The target is a WXG100 family type VII secretion target from Promicromonosporaceae.

Target sequence (residues named without a prefix): MTGDMLGLDIEAVREMANVLRQQAEEVRSTVQDITAQLGETEWMGPDADQFEEEWTNTHASKLNEIAAALENFAGTAEANAAEQEGTSSSL

Starting antibody Fv (heavy chain H:, light chain L:, each numbered sequentially): VH: EVQLVQSGAEVKKPGSSVKVSCKASGGSIVSHAVSWVRQAPGQGLEWMGGIFAALGVLNYAQKFQGRVTITADESTSTAYMELSSLRSEDTAVYYCARPVVTGGELRESWGQGTLVTVSS VL: NFMLTQPHSVSESPGKTVTISCTRSSGSIESRFIYWYQQRPGSAPTTVIYRDDKRPSGVPDRFSGSIDSSSNSASLTISGLKTEDEADYYCQSKTKKYLGRVFGGGTKLTVL

In silico complex, binder last:
Amino acid sequence: MTGDMLGLDIEAVREMANVLRQQAEEVRSTVQDITAQLGETEWMGPDADQFEEEWTNTHASKLNEIAAALENFAGTAEANAAEQEGTSSSL
Amino acid sequence: EVQLVQSGAEVKKPGSSVKVSCKASGGSIVSHAVSWVRQAPGQGLEWMGGIFAALGVLNYAQKFQGRVTITADESTSTAYMELSSLRSEDTAVYYCARPVVTGGELRESWGQGTLVTVSS
Amino acid sequence: NFMLTQPHSVSESPGKTVTISCTRSSGSIESRFIYWYQQRPGSAPTTVIYRDDKRPSGVPDRFSGSIDSSSNSASLTISGLKTEDEADYYCQSKTKKYLGRVFGGGTKLTVL
């Protein structure tokens, strides 16, 4: 058992934090890729312009908020793991 | 509702620089596109550049390339526009603007404007 | 790279109708949406039309936008003119550069 506070598994919590950071990076990468593709695609007209507008003004922002939320969860998980590890290493 | 509050008016000498701030209340500055637009006395609106910090996007109008620097600070919810090597024709009101989408309707929130006067 | 050209000024009597044009110099007017802004003296611009012809809530229904492909232009039409409509009006379109914007030169509307 890697944690000393009943039920806290330091290794499992750190792994969850790592997964959350990875998923946040994937979301951010997806947003960047779609944004780059908008600039490279010769798609013109009202449907294309409406998609670019909605992407820029709404969808990209919401996806970045989700990525930020995943990073916040990871930070909280790591802080709890680090606190527990410091407590456990005290004699 | 998002409100953008800009720094106060400035009087500058030719050759100097000015840095105008734009603070967002009730929303983020880095998670949305922010435009900088200026308006010389009696003249029209002129786009200077834009930043979408969360996407790592920063683009300037060619006219201002090399003289303008646009940045954003997440911790203070503030965007900045710095214009260097000022000339008398840079006398203008400088605005920041950000899109606001409510119920699928697109508007913009504009700062109140910052008058920069460049005179000897 | 294109310009949007507007008349410098227009005037009309209260209760009448005025149309402000916005002509694109190169490329089709249909390739990018046209947005319209109203700027009253001493104030920042406000949105009156987005996506060619849409009004956000709170903008009176006497404001309308339209596109004329044959003249490569957009128009803002204001019917039932009121003295409060006296302002500068700008059309705007996005450029190919992401976040890039081009404004028309602006039109001063005088309500006589």

All structures and binding outcomes here are computed predictions, not measurements.

## Mutant 1

How do valine in place of L:Phe33 and phenylalanine in place of L:Tyr35 change binding?

Result: They erode predicted binding. In CDR-L1, L:Phe33 rests against target Pro46, Asp49 and Gln50, while L:Tyr35 hydrogen-bonds to target Glu53. The mutations remove a ring and a hydroxyl, but the mutant cannot be placed reliably, and neither loss can be singled out.

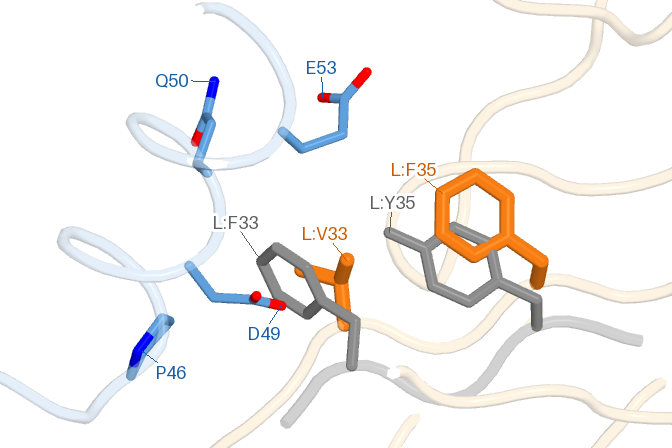
Valine at L:33 and phenylalanine at L:35 near target Pro46, Asp49, Gln50 and Glu53, with old side chains gray, new ones orange and target residues blue. In every panel, a dashed line is a polar contact in that particular model; the text goes by what most predictions agree on, which may be fewer bonds.

## Mutant 2

With phenylalanine in place of H:Val101 and aspartate in place of L:Tyr98, does the antibody hold on more tightly?

Result: Seemingly not; its predicted grip loosens. H:Val101 in CDR-H3 only grazes the target, whereas L:Tyr98 in CDR-L3 lies against target Thr35, Glu52 and Thr56, hydrogen-bonding to the last. The new arrangement is uncertain, though Glu52 might repel an aspartate.

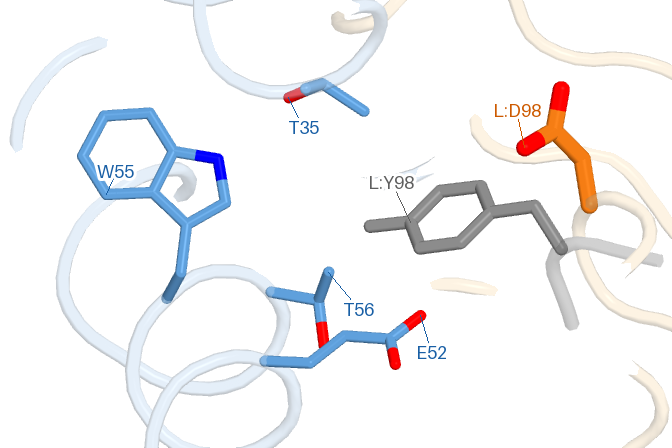
Aspartate at L:98 with target Thr35, Glu52, Trp55 and Thr56.

## Mutant 3

How does a mutant with asparagine in place of L:Tyr35 and phenylalanine in place of L:Tyr98 stack up against the working design?

Result: Behind it in predicted binding. Asparagine may be too short to reach target Glu53, and phenylalanine has no hydroxyl to offer target Thr56. No dependable structure confirms either explanation.

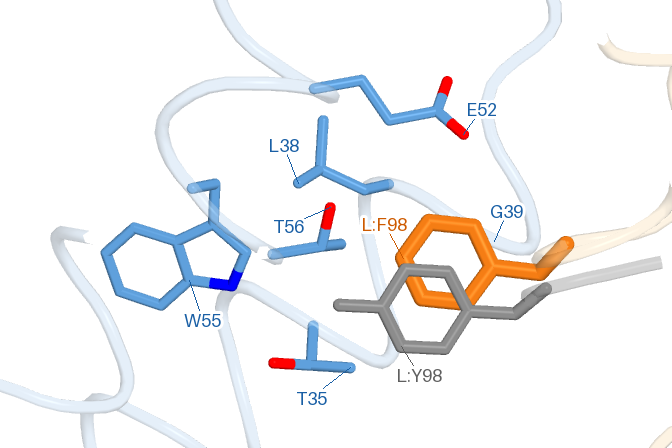
Phenylalanine at L:98 with target Thr35, Glu52 and Thr56.

## Mutant 4

Could threonine in place of H:Ala54 and alanine in place of L:Tyr98 cost the antibody some grip?

Result: Yes, the modelled grip loosens greatly. H:Ala54 in CDR-H2 merely brushes target Asn64, so losing the well-engaged tyrosine seems the likelier cause. However, the mutations come together, and their contacts are unresolved.

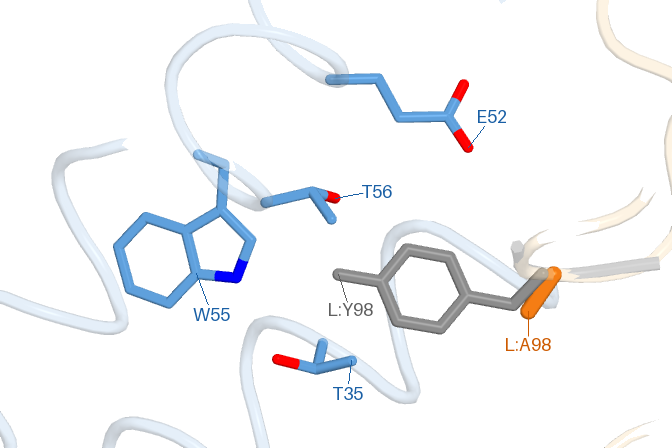
Alanine at L:98 with target Thr35, Glu52, Trp55 and Thr56.

## Mutant 5

Histidine in place of H:Pro99 with arginine in place of L:Lys94: helps, hurts, or neutral?

Result: Hurts, by prediction. H:Pro99 in CDR-H3 sits against target Asn57, and L:Lys94 in CDR-L3 forms salt bridges with target Asp49 and Glu52. Arginine keeps the charge, so added bulk or altered loop shape may be responsible, but the modelled complex is too uncertain to tell.

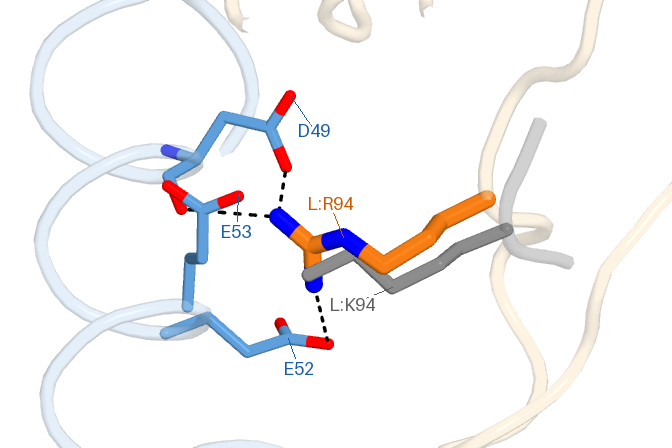
Arginine at L:94 with target Asp49, Glu52 and Glu53.

## Mutant 6

What does proline in place of L:Phe33 do to binding?

Result: It sharply erodes predicted binding. Besides its ring contacts, L:Phe33 hydrogen-bonds through its backbone to target Asp49. Proline lacks a backbone NH and restricts loop shape, so it probably breaks that bond, although no reliable structure emerges.

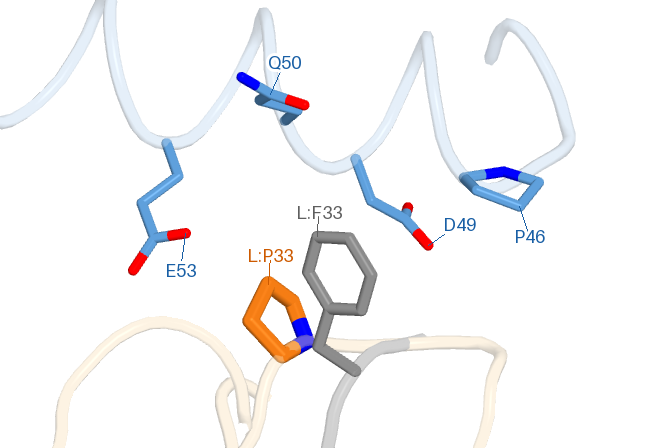
Proline at L:33 with target Pro46, Asp49, Gln50 and Glu53.

## Mutant 7

Does isoleucine in place of L:Tyr98 give a tighter hold?

Result: Seemingly not; the computed hold weakens. This lone mutation shows that the tyrosine matters in itself. Isoleucine's placement is unclear, but a branched hydrocarbon presumably replaces neither the ring's broad contact nor the hydrogen bond to target Thr56.

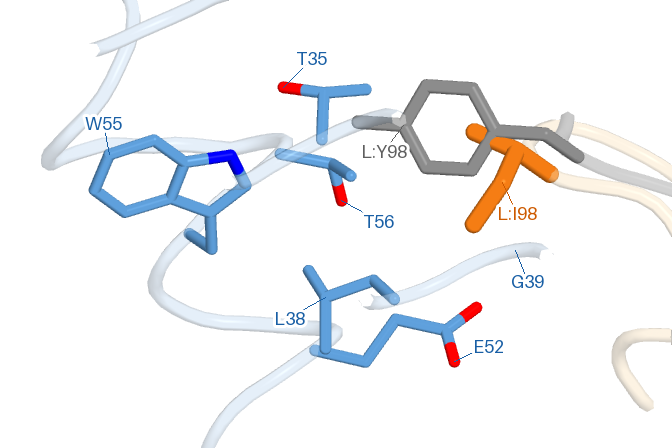
Isoleucine at L:98 with target Thr35, Glu52 and Thr56.

## Mutant 8

Where do glutamine in place of H:Phe52 and histidine in place of L:Arg32 put the antibody relative to the working design?

Result: Far ahead in predicted binding, and both mutations are carried forward. In CDR-H2, H:Phe52 simply leans on target Thr56; glutamine keeps that contact and adds a hydrogen bond to its backbone. In CDR-L1, histidine trades arginine's salt bridges with target Asp49 and Glu52 for a hydrogen bond and close contact with Asp49.

Elsewhere, H:His32 and H:Ala33 gain hydrogen bonds with target Asn57, while H:Ser31 loses its bond to target Ser61, and H:Leu55 and L:Tyr98 ease off target Val31 and Thr35, respectively. A better polar fit may explain the gain, which belongs to the pair.

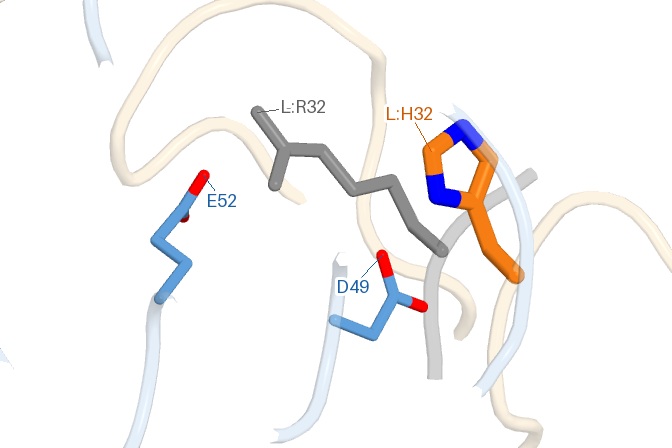
Histidine at L:32 with target Asp49 and Glu52.

## Mutant 9

Could aspartate in place of both H:Ser31 and L:Ser31 loosen the grip?

Result: No, the predicted grip tightens, and both join the working design. In CDR-H1, H:Asp31 settles against target Ser61, which the serine only skims. In CDR-L1, L:Asp31 retains a backbone-to-backbone hydrogen bond with target Gly45 and adds contact with neighbouring Met44. These target residues are uncharged, which may be why extra acids fit on an otherwise acidic surface.

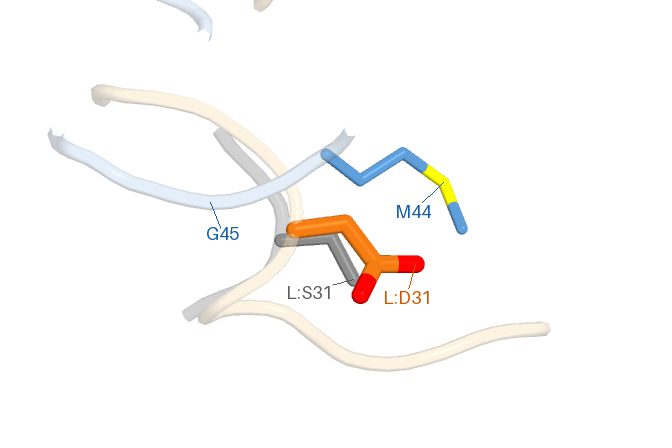
Aspartate at L:31 with target Met44 and Gly45.

## Mutant 10

Is glutamate in place of H:Ala54 helpful, harmful or neutral?

Result: Helpful to predicted binding, and it is kept. Alanine hardly reaches target Gln32, whereas glutamate lies against target Ser61 and Asn64 and hydrogen-bonds to both. Its length and carboxylate appear to suit these donors on the helix, outweighing the contact H:Asp31 loses with Ser61.

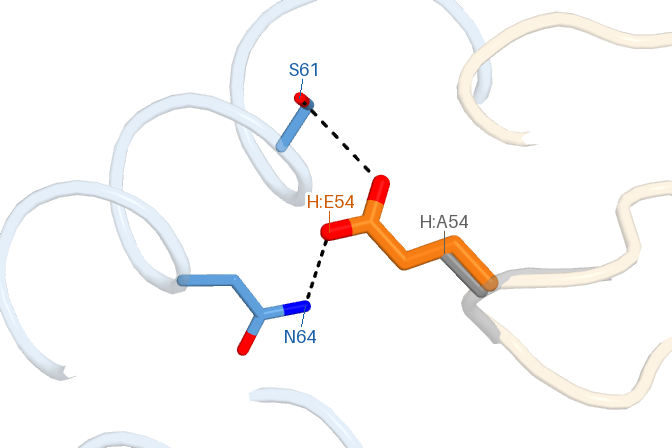
Glutamate at H:54 with target Ser61 and Asn64.

## Mutant 11

How is binding affected by tyrosine in place of H:Val57 and histidine in place of L:Tyr98?

Result: It is predicted to weaken. In CDR-H2, H:Tyr57 improves on valine's faint touch, contacting target Thr35 and Thr56 and bonding to the Thr35 backbone, while H:Leu55 loses its contact there. L:His98 meets target Leu38 and hydrogen-bonds to Glu52, but gives up tyrosine's bond to Thr56. These losses may outweigh the gains, which include a salt bridge from L:Lys94 to target Glu53.

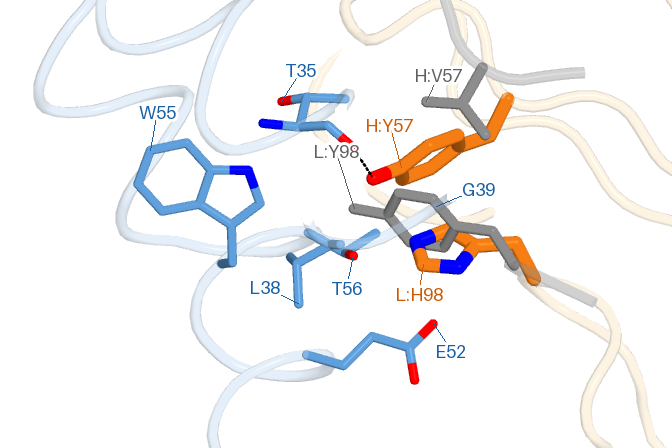
Histidine at L:98 and tyrosine at H:57 with target Thr35, Leu38, Glu52 and Thr56.

## Mutant 12

Does the antibody hold on more firmly with isoleucine in place of H:Glu54?

Result: Seemingly not; its predicted grip is far looser. Isoleucine still touches target Asn64 and gains a backbone hydrogen bond to target Gln32, but glutamate's bonds to Ser61 and Asn64 disappear. H:Asp31 picks up a bond to target Ser61, apparently too little to compensate.

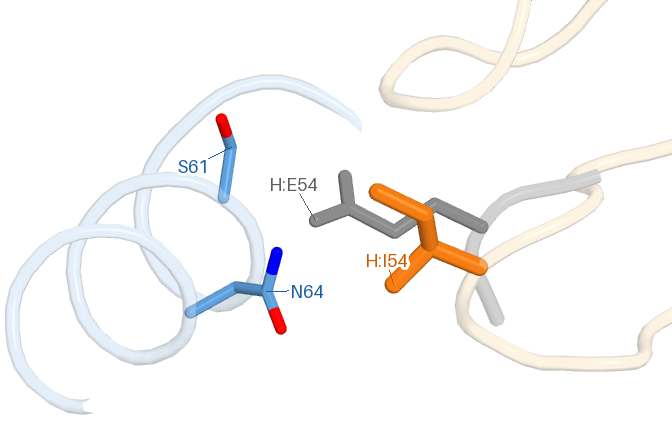
Isoleucine at H:54 with target Ser61 and Asn64.

## Mutant 13

How does a mutant with leucine in place of L:Glu30 and valine in place of L:Phe33 compare with the working design?

Result: Roughly level in predicted binding, so neither is kept. Either residue at L:30 only grazes target Gly45 and Pro46. Valine loses contact with target Gln50 but preserves those with Pro46 and Asp49, including the backbone hydrogen bond. Alongside the proline result, this suggests the backbone matters more than the ring. Mutant 1's setback may reflect its other mutation or its different background.

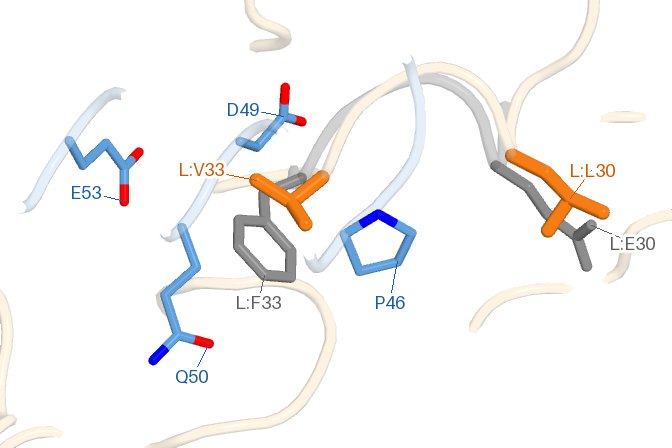
Valine at L:33 and leucine at L:30 with target Pro46, Asp49 and Gln50.

## Mutant 14

Could arginine in place of L:His32 and leucine in place of L:Tyr98 cost some grip?

Result: Yes, the computed grip slackens. Arginine gives up histidine's bond to target Asp49, touches Met44 and forms a salt bridge with Glu52, while L:Lys94 switches its bridge from Glu52 to Asp49. Leucine stays against target Gly39 and Glu52 but loses Thr56. Either mutation could contribute.

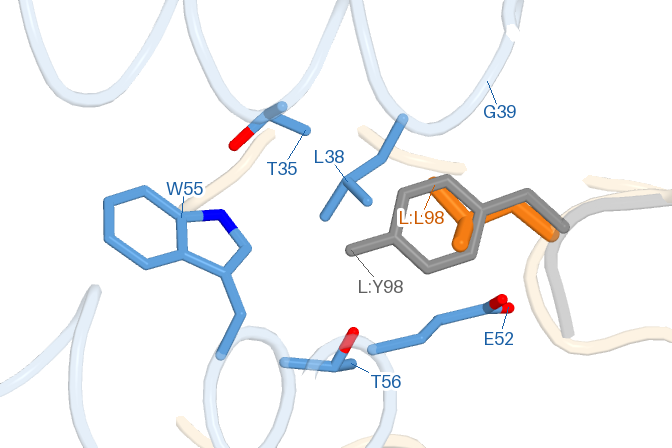
Leucine at L:98 with target Gly39, Glu52 and Thr56.

## Mutant 15

Threonine in place of H:Gln52 with arginine in place of L:Tyr98: helps, hurts, or neutral?

Result: Hurts predicted binding badly. Threonine still touches target Thr56 but seems too short to bond to its backbone. Arginine bonds to the backbone of target Thr35 instead of to Thr56. Both hydrogen bonds to Thr56 thus vanish, as do the bond from H:Glu54 to target Asn64 and the bridge from L:Lys94 to target Glu52. The combined loss plausibly explains the large drop.

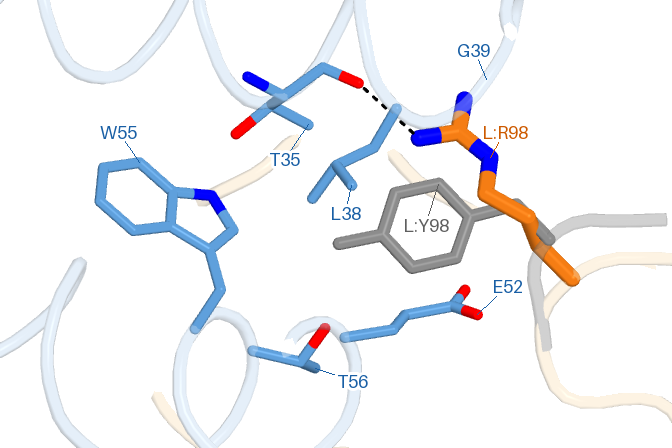
Arginine at L:98 with target Thr35, Gly39, Glu52 and Thr56.

## Mutant 16

What happens to binding with tyrosine in place of H:Leu106 and arginine in place of L:Lys94?

Result: Predicted binding stays about the same, and the working design stands. In CDR-H3, tyrosine rests on target Glu53 as leucine does. Arginine loses contact with target Asp49 but maintains the salt bridge to Glu52, so each replacement appears to do much the same job.

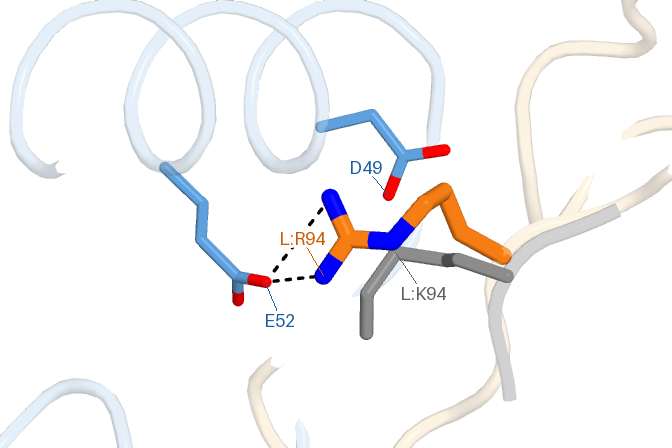
Arginine at L:94 with target Asp49 and Glu52.

## Mutant 17

Does alanine in place of L:Arg51 make the antibody hold on more tightly?

Result: Seemingly not; the modelled grip stays similar, and arginine is retained. In CDR-L2, L:Arg51 touches target Gln50 and forms salt bridges with Glu53 and Glu54, while alanine makes no consistent contact. The contacts do not explain this tolerance; perhaps the bridges barely repay the cost of shedding water.

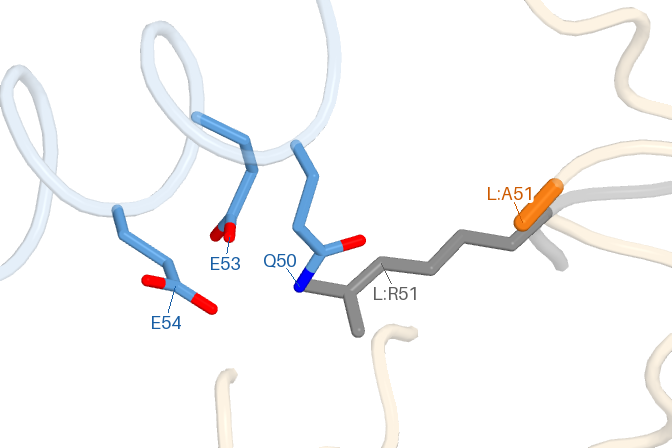
Alanine at L:51 with target Gln50, Glu53 and Glu54.

## What does this target want from a binder?

The best design is mutant 10, which also carries the mutations of mutants 8 and 9. It has a confidently modelled interface and is predicted to bind far better than the start.

Final sequence: VH: EVQLVQSGAEVKKPGSSVKVSCKASGGSIVDHAVSWVRQAPGQGLEWMGGIQAELGVLNYAQKFQGRVTITADESTSTAYMELSSLRSEDTAVYYCARPVVTGGELRESWGQGTLVTVSS VL: NFMLTQPHSVSESPGKTVTISCTRSSGSIEDHFIYWYQQRPGSAPTTVIYRDDKRPSGVPDRFSGSIDSSSNSASLTISGLKTEDEADYYCQSKTKKYLGRVFGGGTKLTVL

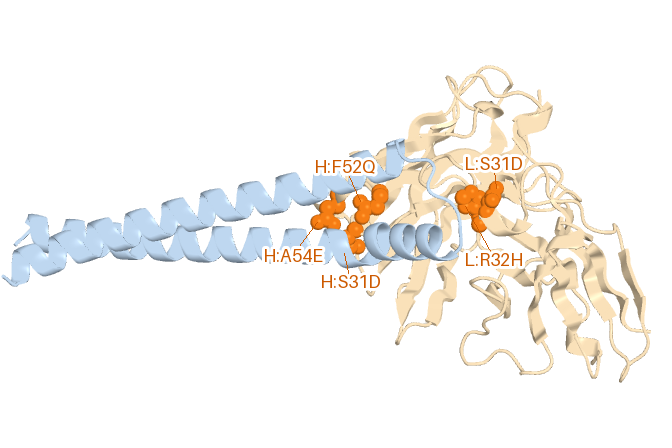
The whole final complex, with the target pale blue, the antibody pale orange and side chains that differ from the start as orange spheres.

The predictions favor well-placed hydrogen bonds on this polar, acidic surface. The clearest case is glutamate at H:54, reaching target Ser61 and Asn64. Tyrosine at L:98 and glutamine at H:52 both bond to target Thr56, histidine at L:32 engages target Asp49, and aspartate suits H:31 and L:31. Support for the glutamine, histidine and aspartates comes only from paired mutations.

The predictions also favor an available backbone NH at L:33. There appears to be room for valine there, for lysine or arginine at L:94, and for leucine or tyrosine at H:106. Positive charge alone is a poor guide, since the salt bridges of L:Arg51 seem dispensable. The changes to avoid are proline at L:33, a nonpolar side chain at H:54 and replacing L:Tyr98, as every mutant lacking that tyrosine is predicted to bind more weakly.